The target is a cyclic nucleotide-binding domain-containing protein from Pseudomonadota.

Target sequence: MSAFGALPDTFIEKVLQFGELVHLEKGELLFRKGERPESFFIVLSGDITIYDDTDAGRHNIRTTDIGESLGFPAMIALRPRMFSSVANCDCLVLRITSQHFAELYEWNLPQFAIFYMNLSRDMSRFLRNCAGVSDENDAVSD

Starting binder sequence: NELDEKLVEFIRMFAILFIEAMEIFEEGDFDDDGSFSESMREVVHEVEELTEEFPEFMREEEEEEERE

In silico complex, binder last:
């Protein structure tokens, strides 16, 4: 699992104890553009698409699969959600609040740092997709 | 301790890059010419460099502990 990579079972169990399990049905939104970012999520089952609604239409940015995280950058930066997210099927996600995230930091800093790095990799993949979406305004005729 | 301080610095560097990424999004400069994409690619590059440095740092720390 991407978000839990290189972490011992004891740390993963702690994260699962802190987190809240959230069930989503197909088509249900997990978070909406403009919302306050108090938490991030890890997909435990199913998949979720992050998208933006623009004047040009809906743009799917990234589909987040089992073991991957979403919503982390906005929470860290303390910025409103820039995008929305929707369940493509019945999903189970783990919701982790900024408060619980801070408690993991206090509890076990070396393992927290590994977790943070895993989440940062998810962010870099997300950002790559955003950069590609920005470039999709290139001329169609080559 | 010294290890803890280095771990906090890695976390801080990541956080700064996330803030920069969000500022780029909020400014909305990725329109027609792709110049905004260059700024975002630079942030992505720096995040990727940090994610490569961190595992090497942790492995080196483990090797030093084993020598004692």
């Amino acid at each position: 699992m991407s978000a839990f990579g290189a972490l011992p079972d004891t740390f993963i169990e702690k994260v699962l104890q802190f987190g809240e399990l959230v069930h989503l049905e197909k088509g249900e939104l997990l978070f909406r553009k403009g919302e306050r970012p108090e938490s991030f999520f890890i997909v435990l089952s199913g998949d979720i698409t992050i998208y933006d609604d623009t004047d040009a239409g809906r743009h799917n940015i990234r589909t987040t699969d089992i073991g991957e995280s979403l919503g982390f950058p906005a929470m860290i930066a303390l910025r409103p959600r820039m995008f929305s997210s929707v369940a493509n099927c019945d999903c189970l996600v783990l919701r982790i609040t900024s408060q619980h995230f801070a408690e993991l930091y206090e509890w076990n800093l070396p393992q927290f740092a590994i977790f943070y790095m895993n989440l940062s990799r998810d962010m870099s993949r997300f950002l790559r997709n955003c950069a590609g979406v920005s470039d999709e305004n290139d001329a169609v005729s080559d | 301790n010294e290890l803890d301080e280095k771990l906090v610095e890695f976390i801080r560097m990541f956080a700064i890059l996330f803030i920069e990424a969000m500022e780029i999004f909020e400014e909305g400069d990725f329109d027609d010419d792709g110049s905004f994409s260059e700024s975002m690619r630079e942030v992505v590059h720096e995040v990727e460099e940090l994610t490569e440095e961190f595992p090497e740092f942790m492995r080196e720390e483990e090797e030093e502990e084993e020598r004692e």

All structures and binding effects here are computed, and only experiments could confirm them.

## Step 1: E26Q, V44L, V47Y

Let's talk about E26Q, V44L and V47Y in the binder. Together they are predicted to hurt binding badly, and the starting design remains the running best. Originally, E26 forms a salt bridge with target R79, V44 rests on target L127 and R128, and V47 meets target S120 and S124. The variant cannot be placed reliably, so lost charge and added bulk are only possible causes.

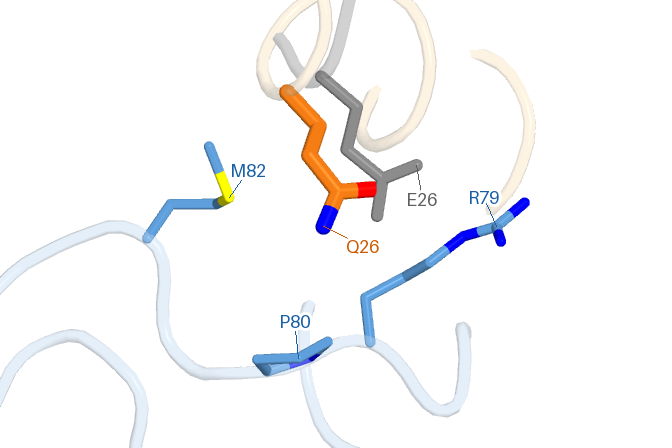
E26Q near target R79, P80 and M82, overlaid on the earlier pose, with the old side chain gray, the new one orange and target residues blue. Dashes in these pictures mark polar contacts in a single prediction; the text counts only contacts that most of the models share.

## Step 2: I11L, V44A, F54H

After I11L, V44A and F54H, the modelled binder holds the target far more loosely than the running best does. Binder I11 originally sits against target F112, A113 and Y116, and F54 covers target A113, I114 and M117. A polar histidine may suit that greasy patch poorly, but the variant's position is too uncertain to trace its contacts.

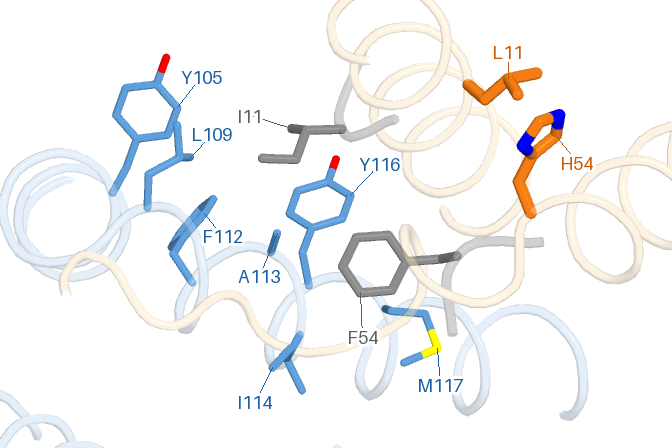
I11L and F54H overlaid on the earlier pose, near target F112, A113, I114, Y116 and M117.

## Step 3: D31F, S37Y, V44Y

Adding D31F, S37Y and V44Y to the binder is expected to make binding much weaker. D31, in the loop, has no lasting target contact, while S37, in the second helix, hydrogen-bonds to the backbone of target A131. Tyrosines may crowd positions 37 and 44, though again no trustworthy pose emerges.

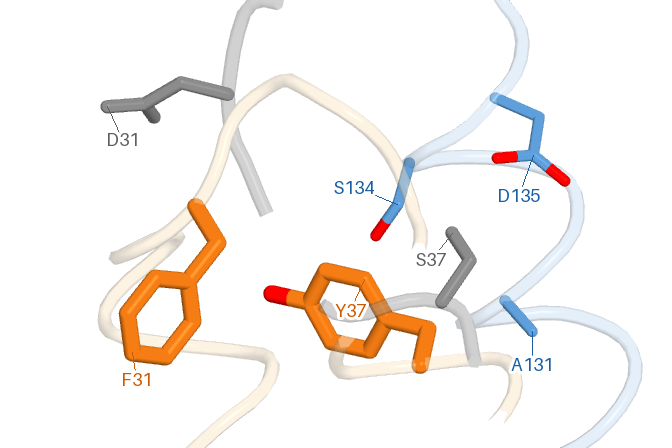
D31F and S37Y overlaid on the earlier pose, near target A131, S134 and D135.

## Step 4: A15T, F18L

Next come A15T and F18L, in the binder's first helix. They are predicted to help binding greatly and become part of the running best. A15 only grazes target I76 and Y116, whereas threonine hydrogen-bonds to Y116. Leucine keeps the phenylalanine's contacts with target F72, I76, Y116 and M123, trading S120 for P73. The smaller side chain may seat better in this hydrophobic pocket, but neither change is tested alone.

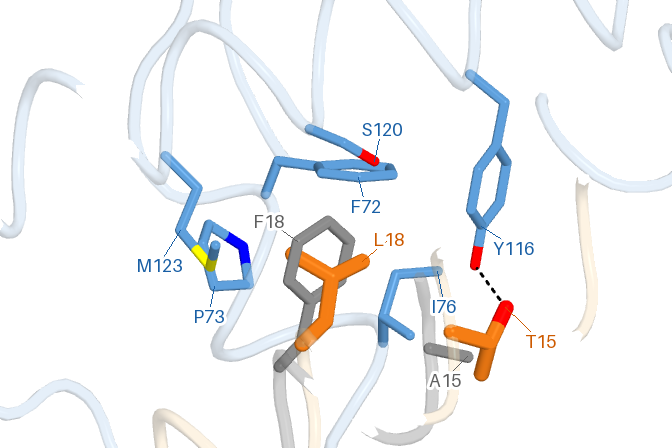
F18L and A15T among target F72, P73, I76, Y116, S120 and M123.

## Step 5: L18Y, E26A, F36I

After L18Y, E26A and F36I, the binder's predicted hold is far looser than that of the running best. Tyrosine gains hydrogen bonds to target S120 but leaves P73. Alanine gives up the salt bridge to target R79, and isoleucine keeps target A131 while losing L127 and R128. The new hydrogen bonds apparently cannot offset the other effects.

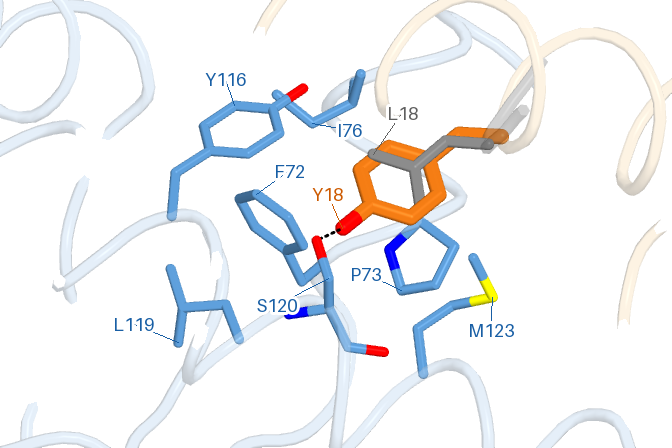
L18Y beside target F72, P73, I76, Y116, S120 and M123.

## Step 6: A21G, V44A, E48D

Adding A21G, V44A and E48D should make little difference to predicted binding, so they are not kept. Glycine loses most of the contact with target M123. A44 still meets target L127 and R128, and its backbone hydrogen-bonds to S124. D48 preserves the salt bridge to target R128 and also bonds to S124. V44A therefore seems unlikely to explain step 2 by itself.

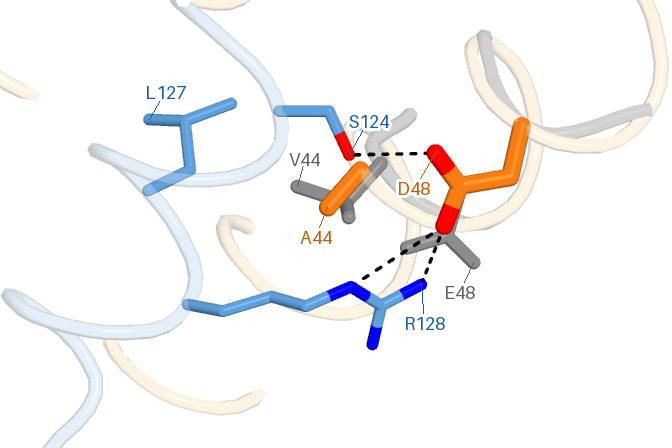
V44A and E48D facing target S124, L127 and R128.

## Step 7: E26F, F36Y, V47T

Now consider E26F, F36Y and V47T. The set is predicted to hurt binding. F26 lies against target R79, P80 and M82 but cannot form the glutamate's salt bridge. Y36 lets go of target L127, R128 and A131, while T47 keeps the valine's contacts. Either loss could be responsible.

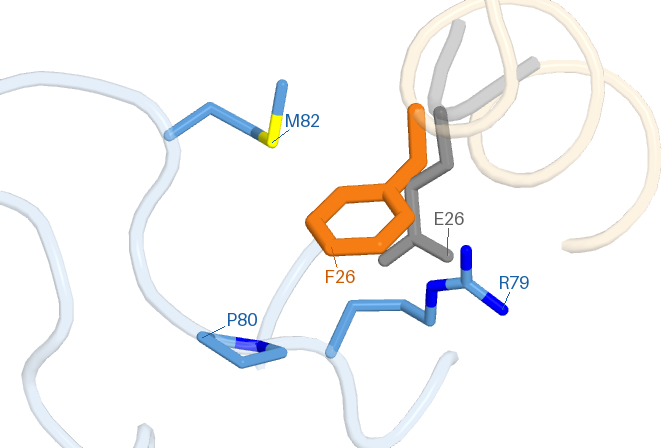
E26F against target R79, P80 and M82.

## Step 8: M22V, R41L, P55Q

After M22V, R41L and P55Q, the binder is expected to hold on more tightly than the running best does, and all three carry forward. V22 retains target P73 and A77, exchanging A74 and M82 for R79. L41 reaches target A131, where arginine had no consistent partner, and Q55 touches target M117 as proline did. Added hydrophobic contact and less positive charge near target R128 are plausible contributors.

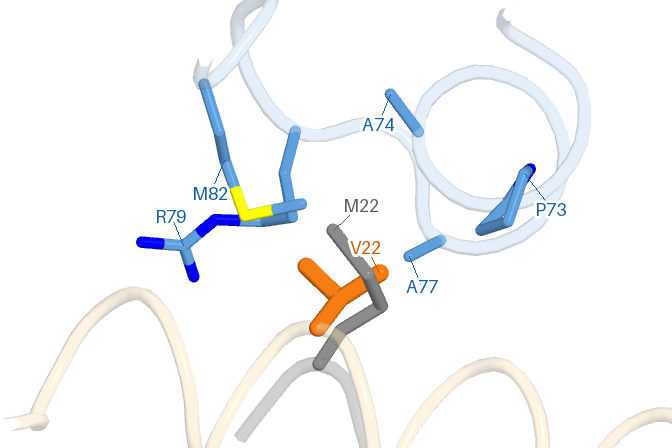
M22V near target P73, A74, A77, R79 and M82.

## Step 9: E26D, E48K

Adding E26D and E48K should leave computed binding about the same, and the running best stands. Aspartate keeps the salt bridge to target R79 while losing contact with M82. Lysine abandons the salt bridge to target R128 and finds no other partner, which suggests that this bridge is dispensable.

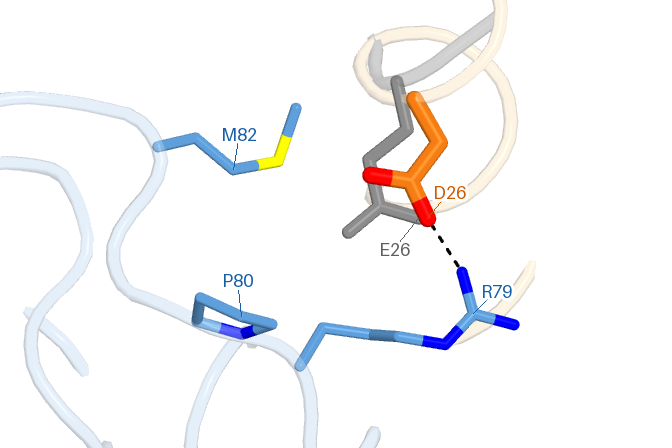
E26D beside target R79, P80 and M82.

## Step 10: V8L, L18M, F54N

Let's turn to V8L, L18M and F54N. They are predicted to hurt binding. L8 makes fuller contact with target Y105 and L109 than valine does, and M18 adds target S120 to the leucine's contacts. N54, however, keeps only target M117, losing A113 and I114. As in step 2, a polar residue on this hydrophobic patch is a reasonable suspect.

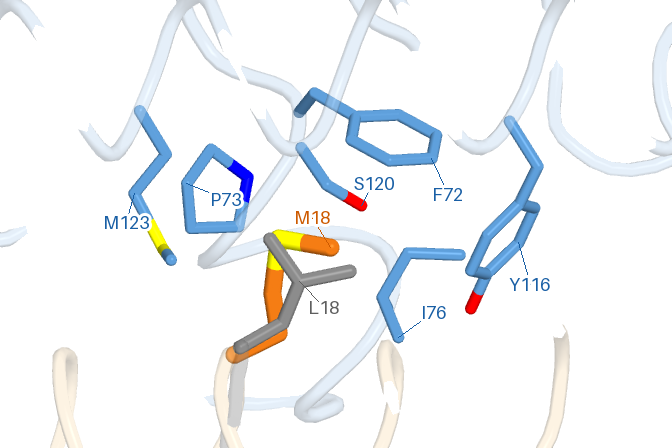
L18M among target F72, P73, I76, Y116, S120 and M123.

## Step 11: L18Q, T51V, M58W

After L18Q, T51V and M58W, the modelled binder holds on about as tightly as the running best, which stays in place. Q18 loses target I76 and Y116 but hydrogen-bonds to S120. V51 keeps target M117 and R121, and W58 extends from target I114 to P110. The pocket may accept a polar group that finds a partner, or the other changes may mask a cost.

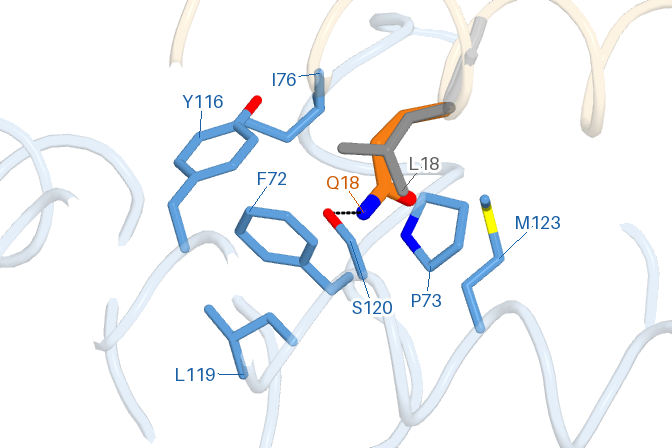
L18Q near target F72, P73, I76, Y116, S120 and M123.

## Step 12: F14M, E26K, E48R

Adding F14M, E26K and E48R is expected to make binding much weaker. M14 keeps the phenylalanine's contacts with target Y116, M117 and S120, but binder L18 slips off target F72 and P73. K26 puts a positive charge beside target R79, and R48 loses the bridge to target R128. Since step 9 tolerates lysine at 48, repulsion at 26 is the likelier charge problem.

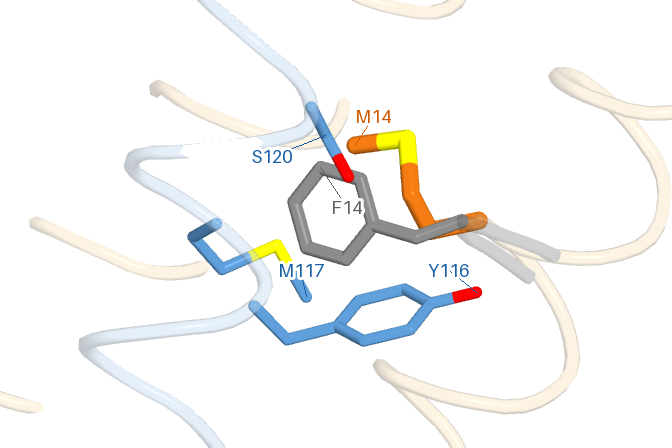
F14M against target Y116, M117 and S120.

## Step 13: L7I, V22Y, E48W

Here the changes are L7I, V22Y and E48W. They are predicted to hurt binding. I7 loses target A113, and W48 forfeits the bridge to target R128 without gaining a contact. Y22 leaves target P73, reaches A74 and M82, and hydrogen-bonds to the P80 backbone. Binder E26 also stops packing against target R79, perhaps crowded by the ring.

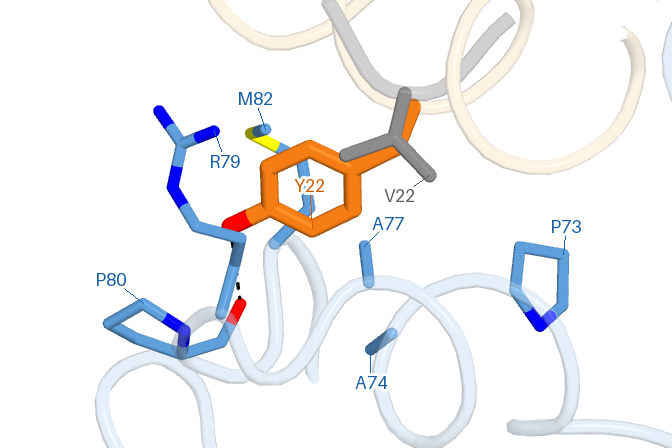
V22Y near target P73, A74, A77, R79, P80 and M82.

## Step 14: I11M, T15L, I19L

After I11M, T15L and I19L, the predicted hold roughly matches that of the running best, so none is kept. M11 adds target Y105 and L109 to the isoleucine's contacts, and L19 stays on target A77. L15 swaps the hydrogen bond to target Y116 for packing against I76, suggesting that the bond can be replaced.

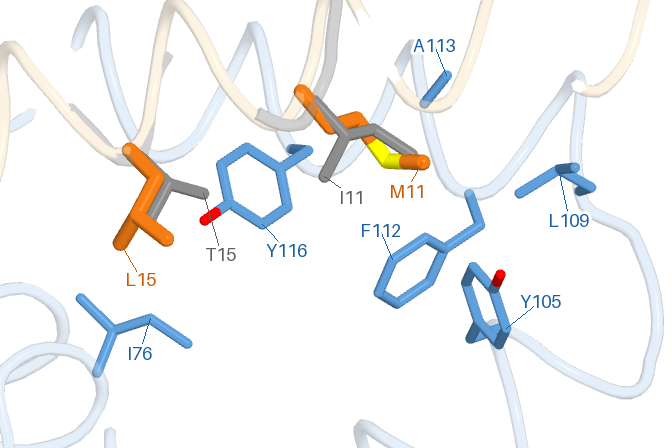
I11M and T15L near target I76, Y105, L109, F112, A113 and Y116.

## Step 15: R12S, F25L, M40L

Adding R12S, F25L and M40L should make predicted binding tighter, and this variant becomes the running best. Neither residue at 12 engages the target. L25 keeps target M82, F83, L127 and C130 but loses F126, while L40 shifts from target L127 to C130 and A131. Binder F30 gains target H59 and C130, and binder L41 gains V133. The leucines may let the loop end settle closer.

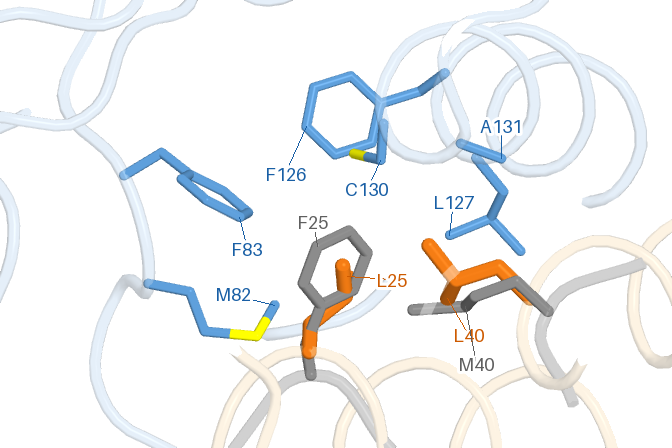
F25L and M40L among target M82, F83, F126, L127, C130 and A131.

## Step 16: S37K, V44A, T51I

Consider S37K, V44A and T51I. They leave predicted binding essentially unchanged and are not kept. K37 still touches target A131 but loses the hydrogen bond to its backbone. A44 gives up target L127 while its backbone bonds to S124, and I51 retains target M117 and R121. These small gains and losses may cancel.

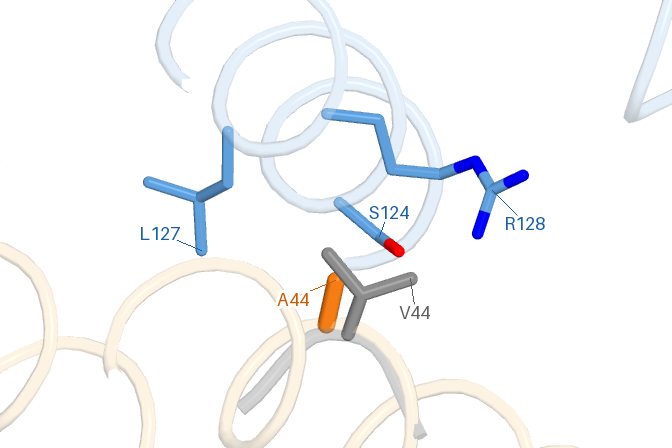
V44A facing target S124, L127 and R128.

## What the target wants

The best design overall comes from step 15 and carries R12S, A15T, F18L, M22V, F25L, M40L, R41L and P55Q. It is predicted to bind far better than the start, with a confidently modelled interface.

Final binder sequence: NELDEKLVEFISMFTILLIEAVEILEEGDFDDDGSFSESLLEVVHEVEELTEEFQEFMREEEEEEERE

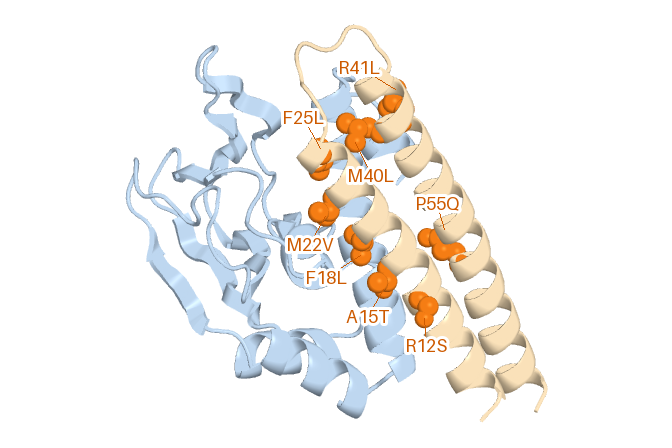
The final complex, with the target pale blue, the binder pale orange and side chains that differ from the start shown as orange spheres.

Since changes come in groups, individual preferences remain inferences. The predictions favor a largely hydrophobic face across both binder helices. Binder L7, I11, F14 and F54 cover the target surface from L109 to S120, and both polar replacements at 54 accompany losses. Binder 18 fills the pocket of target F72, P73, I76, Y116 and M123, where leucine is favored over aromatic rings and glutamine appears tolerable. Beside it, threonine or leucine suits binder 15.

Toward the loop, the predictions favor compact aliphatic residues: binder V22 on target P73 and A77, and leucines at 25, 40 and 41 around target L127, C130 and A131, with binder F30 reaching target H59 and F83. Valine or alanine suits binder 44.

The clearest polar preference is an acid at binder 26, facing target R79 alongside binder E23. Every variant without it is predicted to bind more weakly, whereas the acid at binder 48 seems optional. The predictions argue against positive charge beside target R79, and against bulky rings at binder 22, 44 and 47.